# Nanobody variants against a Chloroflexota HAD family phosphatase

The target, a HAD family phosphatase from Chloroflexota: MIKAIIFDFGGVLLRTQNRQGRRKWEEKLGLEEWESEVFVFGSEMGTKAQMGEITNQRLWEWIGQRFSLSPQELTEFQHDFWAGDVLDSTLIDYIRSLKKYYQIAMISNASDSLRQNLKDRHHIADVFDLIVCSAEEQIMKPHKEIFLRTMERLGCGPAEAVFVDDSEPNIQAARKLGMVTVHFRPSTDVPSEFMKLGINGGKR

The starting nanobody (numbered sequentially, not by an antibody scheme): QLQLVESGGGLVQAGGSLRLSCTASGSTFLMGWFRQGPGKEREFVAYISSDNGNTYYADSVKGRFTISRDNAKNTLYLQMNSLKSEDTAVYYCAARETVFSKHAVWGKGTRVTVSS

In silico complex, binder last:
Amino acid sequence: MIKAIIFDFGGVLLRTQNRQGRRKWEEKLGLEEWESEVFVFGSEMGTKAQMGEITNQRLWEWIGQRFSLSPQELTEFQHDFWAGDVLDSTLIDYIRSLKKYYQIAMISNASDSLRQNLKDRHHIADVFDLIVCSAEEQIMKPHKEIFLRTMERLGCGPAEAVFVDDSEPNIQAARKLGMVTVHFRPSTDVPSEFMKLGINGGKR
Amino acid sequence: QLQLVESGGGLVQAGGSLRLSCTASGSTFLMGWFRQGPGKEREFVAYISSDNGNTYYADSVKGRFTISRDNAKNTLYLQMNSLKSEDTAVYYCAARETVFSKHAVWGKGTRVTVSS
């Protein structure tokens, strides 16, 4: 019997709908297509930010130094970098309907800015009974411990939890622990997948 | 200097699979795959971070392609499943030696042809 539903944030609830702002800066800075994301998330400093070893502010200061950006240029780059990311409001509304019957949680590989952004930028912090941020835990998906801590805090076993993530390594790690998984793609009909698992927003 | 050698390209029918490999001659900060189809600009396919193993995919290949890395062999892989005619391209491995490298280093490419 499913008691908890755990969502990834980036790539599931918040998705990049266009890369125009990122592409503009990639061209300006001499980066290949998609390298802006890799510098921000996949660099040593990006990894440290997601592990909580440095702040989000320090990460972006390093980016400014790496590319010799003025303070104004860095502010513009940061704004443009996120401008194409769009919240899936329909999926969020569906998840809100599930709160009556299930604990709703998030596991996100993110910097220390995650909680504030969920509250102030996206206005969805209230959707989640538990938010698990890699920077706060000092552990990232797909390491098993972040899943185990999450389930312990939710008071459920693996077979009682559904994990929704777009990353194959994250899904495999959760599955290896015995969790029920949904490997998310933008075409995924989450309500339909959940119905197959006995999950619905108004019925038992 | 850093050299990248791709292999694994070939002719395959639509719906089929191929696995590309790229061996680097030295340490890399970043490795990824790009492709250039007939009459098209080079486009991003996938990256994998050397630090945390995070993967990044173009929307056109998500769910069909899997990038991975064998650190012991210094080799990057691209598993391509459910291939479509639109995937026909020369596939290039690209890498930066360090975070401070001004330019990516490119392999010579390996041709993938998907027949209908």

All structures and binding outcomes here were predicted by computer, and none was measured.

## The target stretch from Glu35 to Glu44

The first swap, Phe29→Leu, replaced a binder ring that rested on target Ser43. The variant came out behind the starting design in the prediction, so the start remained the incumbent, the best design so far. It could not be placed reliably on the target, which left the cause unclear.

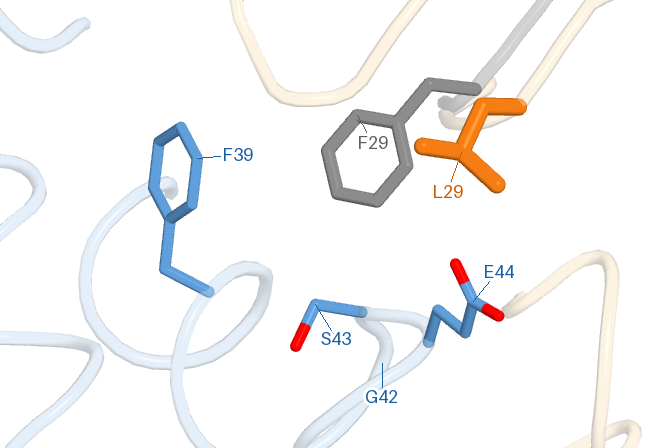
Binder Phe29→Leu, with the old side chain in gray, the new in orange, and target Phe39, Gly42, Ser43 and Glu44 in blue. Here and below, any dashes link polar atoms that lie close in one sampled model; the text follows the consensus of the predictions, so the two can differ.

Asp51→Asn changed a binder residue that lay against target Glu44 and hydrogen-bonded to its backbone. The prediction put this variant far ahead, and it became the incumbent. Asn51 bonded to the backbone of target Gly42 and touched Ser43 and Glu44, while binder Asn52 lost contact with target Met140. The neutral amide probably relieved repulsion from Glu44 and supplied a hydrogen-bond donor.

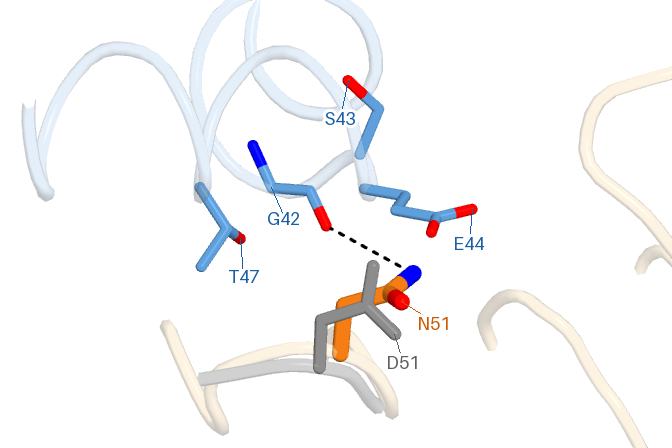
Binder Asp51→Asn beside target Gly42, Ser43, Glu44 and Thr47.

Arg96→Asn replaced a binder arginine that formed a salt bridge with target Glu35, touched Phe39 and sat near the like-charged Arg66. This variant fell far behind in the prediction. Its pose was uncertain, but a short, neutral side chain could not have kept the salt bridge, a likely cause.

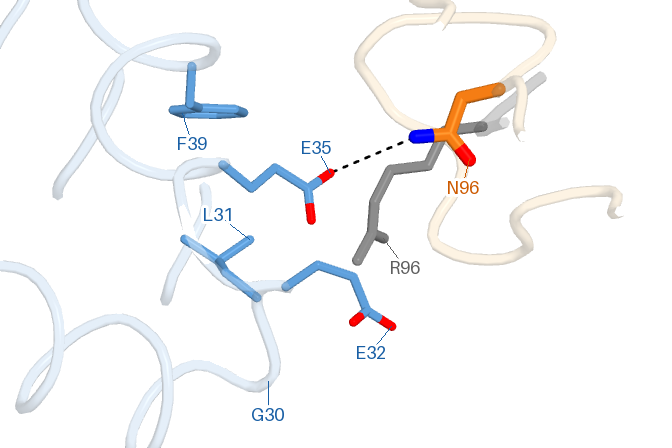
Binder Arg96→Asn with target Gly30, Glu32, Glu35 and Phe39.

## Around target Gly42 and Ser43

In Asn54→Ser, the original binder residue only grazed target Phe41. The variant came out ahead in the prediction, and the swap was carried forward. Serine made equally faint contact, now with target Gly42, so the contacts did not explain the gain.

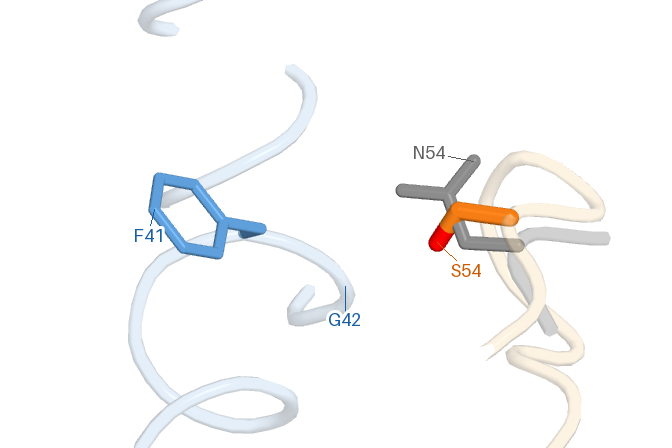
Binder Asn54→Ser near target Phe41 and Gly42.

Ser49→Gly changed a binder residue that sat against target Gly42 and hydrogen-bonded to its backbone. The prediction placed it behind the incumbent. Glycine hardly reached Gly42, and binder Asn51 also lost its bond there, although binder Leu30 gained contact with target Glu35. The serine may have steadied a small network of bonds to the target backbone.

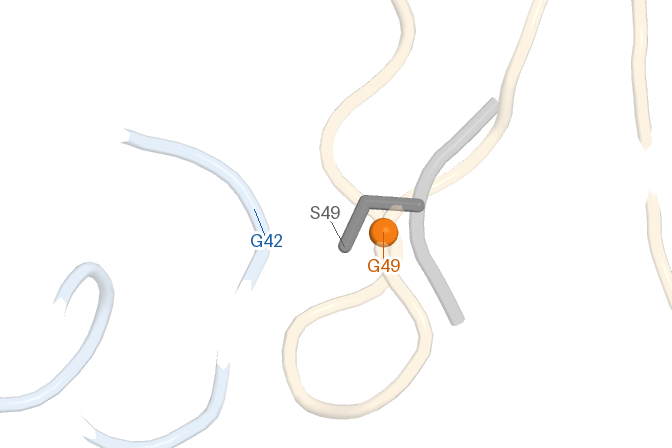
Binder Ser49→Gly next to target Gly42.

Phe29→Leu was tried again, now that the binder's ring touched both target Phe39 and Ser43. It finished behind in the prediction. Leucine held no consistent contact, binder Tyr47 came away from target Trp34, and binder Tyr56 from target Glu37. The smaller side chain apparently could not span this patch.

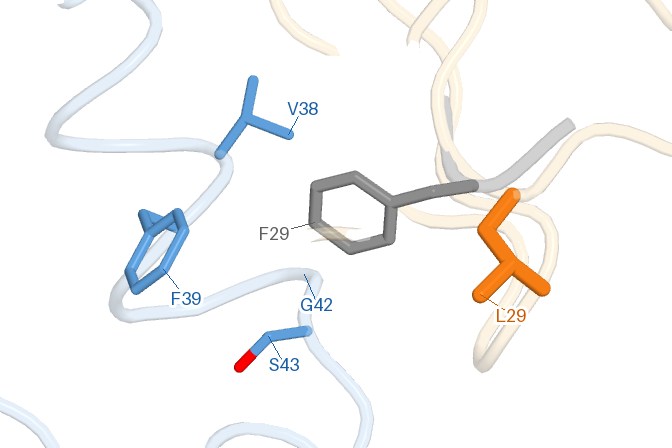
Binder Phe29→Leu with target Val38, Phe39, Gly42 and Ser43.

Asn52→Gly replaced a binder residue that hydrogen-bonded to target Thr47 and the backbone of Phe41. In the prediction, the incumbent stayed far ahead. Glycine made no lasting contact, and binder Tyr47, Ser49 and Asn51 each lost a hydrogen bond, though binder Leu30 picked up target Glu35. The spread of the losses suggested that Asn52 helped position its neighbours.

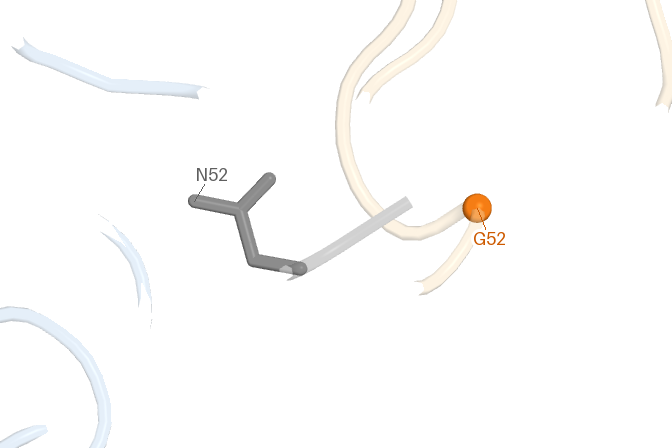
Binder Asn52→Gly, with the old binder laid onto the new pose and no target residue near enough to draw.

## The target's Glu35–Phe39 helix and the adjoining turn

Leu30→Lys altered the binder side chain resting on target Val38. The variant landed far behind in the prediction. No dependable pose emerged. Despite the acidic target residues nearby, putting a charge against the nonpolar valine was plausibly costly.

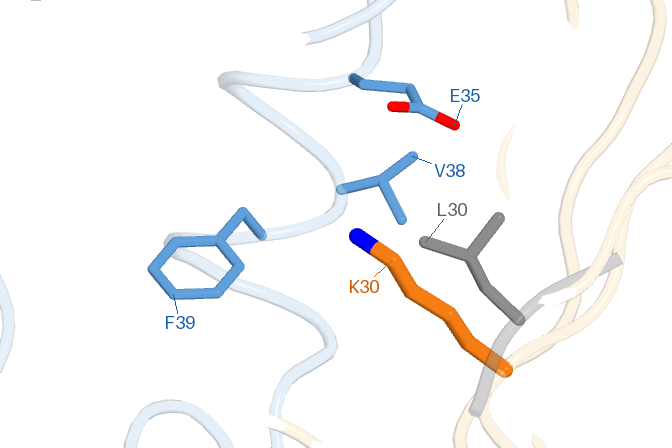
Binder Leu30→Lys beside target Glu35, Val38 and Phe39.

Asn51→Asp restored the binder's starting residue where asparagine bonded to the backbone of target Gly42 and touched Ser43 and Glu44. It came out behind in the prediction. Aspartate still touched both residues but moved its hydrogen bond to the Glu44 backbone. The result again fitted a penalty for placing one acid beside another.

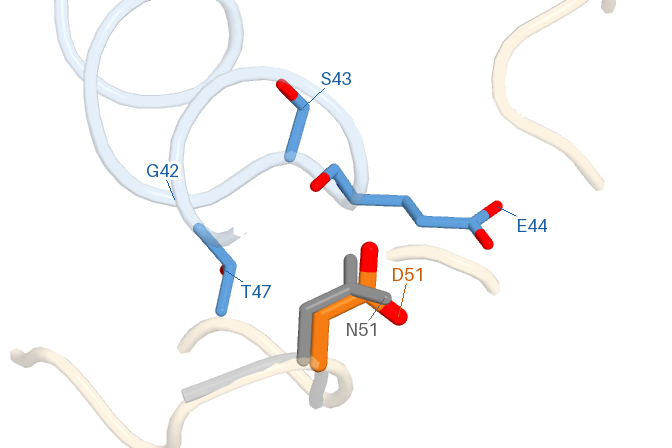
Binder Asn51→Asp with target Gly42, Ser43, Glu44 and Thr47.

Arg96→Lys exchanged one positive binder residue for another. At this point the arginine paired with target Glu35, touched Phe39 and bonded to the backbone of Gly30. The prediction left the variant behind the incumbent. Lysine kept only the Glu35 contact and salt bridge. Binder Phe29 and Trp106 lost touch with target Phe39 and Glu32 respectively, and binder Tyr47 lost its bond to Glu35, which binder Leu30 now touched. Charge alone seemed insufficient, perhaps because arginine's broad, flat tip also organised nearby contacts.

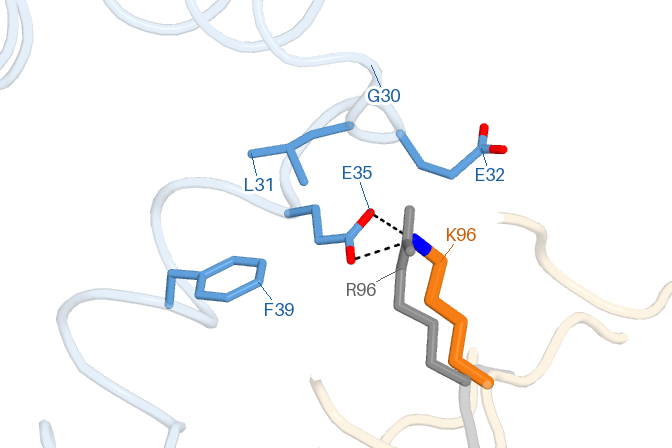
Binder Arg96→Lys near target Gly30, Glu32, Glu35 and Phe39.

Phe29→Trp enlarged the binder ring lying on target Phe39 and Ser43. This variant moved ahead in the prediction and took over as the incumbent. Tryptophan kept both contacts and added target Val38. Binder Leu30 reached target Glu35, while binder Arg96 gave up its bond to target Gly30. Wider coverage of the nonpolar patch probably helped, consistent with the leucine results at position 29.

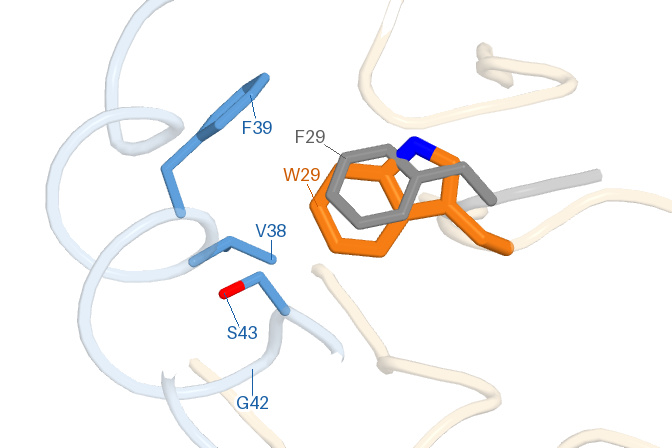
Binder Phe29→Trp beside target Val38, Phe39, Gly42 and Ser43.

Arg96→Ile put a branched, nonpolar residue where the binder's arginine paired with target Glu35. It came out far behind in the prediction. No reliable placement was found. As with asparagine, loss of the charge pair was the likeliest reason, since lysine had kept it and suffered less.

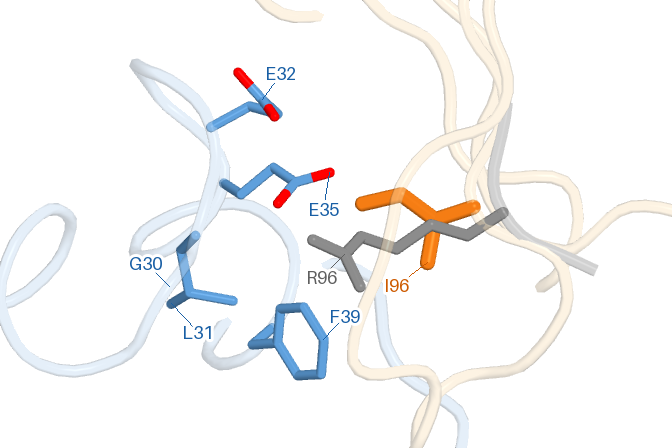
Binder Arg96→Ile, laid onto the earlier design's pose, with target Gly30, Glu32, Glu35 and Phe39.

## The binder's CDR3 loop

Lys102→Tyr changed a binder residue that had no persistent contact with the target. The prediction put the variant far behind. Tyrosine had none either, so the contacts offered no explanation, though an effect on the loop's shape was possible.

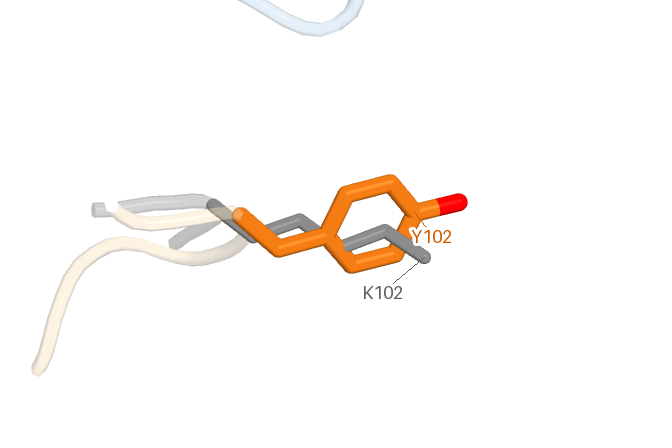
Binder Lys102→Tyr, with no target residue near enough to draw.

Val99→Leu lengthened a binder residue that touched target Trp62 and bonded through its own backbone to target Arg66. This one ended behind the incumbent in the prediction. Leucine kept those contacts and added target Phe39 and Ser43. Binder Arg96 regained its bond to target Gly30, but binder Tyr47 lost its bond to target Glu35. The extra bulk may have shifted the fit, although the contacts did not settle the cause.

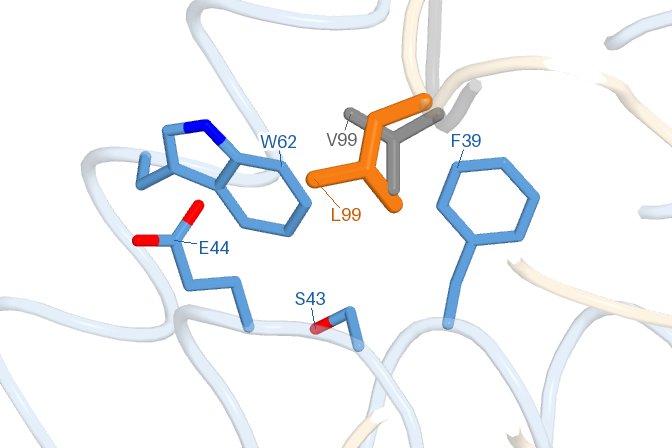
Binder Val99→Leu with target Phe39, Ser43, Glu44 and Trp62.

## The sites at target Glu35 and Thr47

Leu30→Tyr replaced a binder side chain that by then touched target Glu35 and Val38. The variant came out ahead in the prediction and became the incumbent. Tyrosine kept both contacts and hydrogen-bonded to Glu35, while binder Tyr47 switched its bond from Glu35 to the backbone of target Glu33. Tyrosine likely suited this mixed surface by offering a ring to the valine and a hydroxyl to the acid.

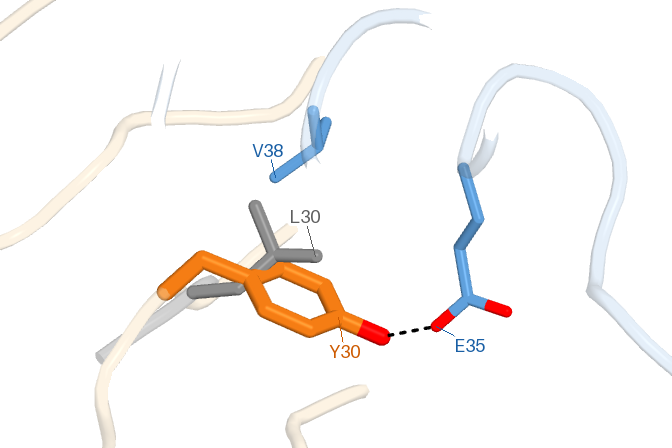
Binder Leu30→Tyr next to target Glu35 and Val38.

Asn52→Gly was repeated on this incumbent, where the binder's asparagine still bonded to target Thr47 and the Phe41 backbone. It dropped far behind in the prediction. Glycine again had no stable contact, binder Trp29 came away from target Gly42, and binder Tyr47 and Ser49 lost their bonds to the target backbone. This supported an anchoring role for Asn52, though glycine's flexibility may also have contributed.

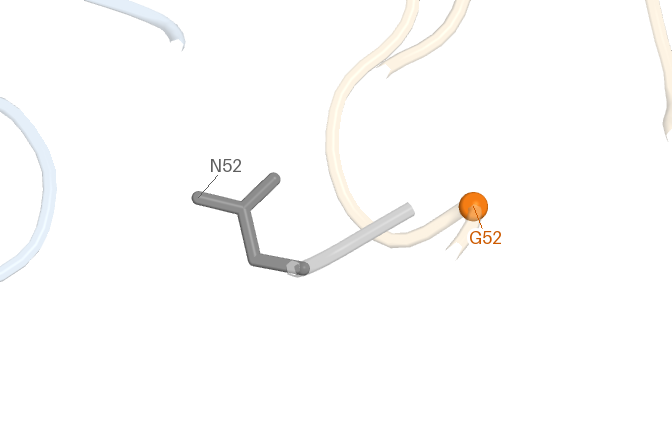
Binder Asn52→Gly, with the old binder superposed on the new pose and no target residue within drawing range.

## The whole interface

The best design carried Phe29→Trp, Leu30→Tyr, Asp51→Asn and Asn54→Ser. It came out far ahead of the start in the prediction, with a confidently modelled interface.

Its sequence: QLQLVESGGGLVQAGGSLRLSCTASGSTWYMGWFRQGPGKEREFVAYISSNNGSTYYADSVKGRFTISRDNAKNTLYLQMNSLKSEDTAVYYCAARETVFSKHAVWGKGTRVTVSS

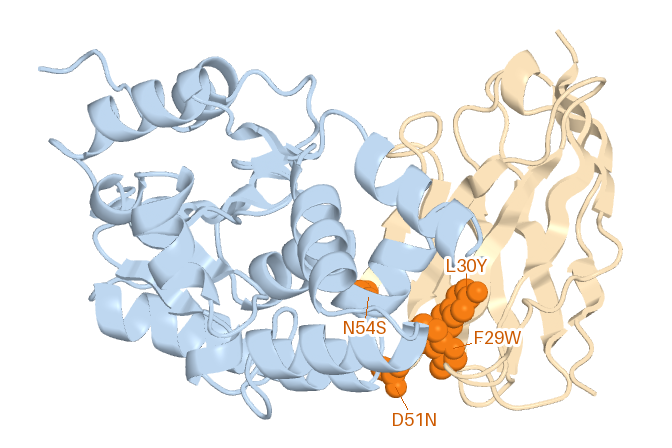
The final complex, with the target in pale blue, the binder in pale orange and the side chains that differ from the start as orange spheres.

Against the target's Glu35–Phe39 helix, the predictions favored aromatic binder residues: tryptophan at 29 to cover target Val38 and Phe39, and tyrosine at 30 to touch Val38 and bond to Glu35. At binder position 96 they favored arginine as the salt-bridge partner of Glu35, with lysine only a partial substitute.

Along target Phe41 to Thr47, they favored neutral hydrogen-bonding residues in the binder: Ser49, Asn51 and Asn52. Binder Ser54 and Lys102 were also preferred, for reasons the contacts did not reveal. Binder Phe34, Phe44, Tyr47, Tyr56, Phe100 and Trp106 supplied further modelled packing, and binder Lys62 paired with target Asp166, but none of these was varied.

The binder choices to avoid, according to the predictions, were leucine at 29 or 99, lysine at 30, glycine at 49 or 52, aspartate at 51, tyrosine at 102, and an uncharged residue such as asparagine or isoleucine at 96.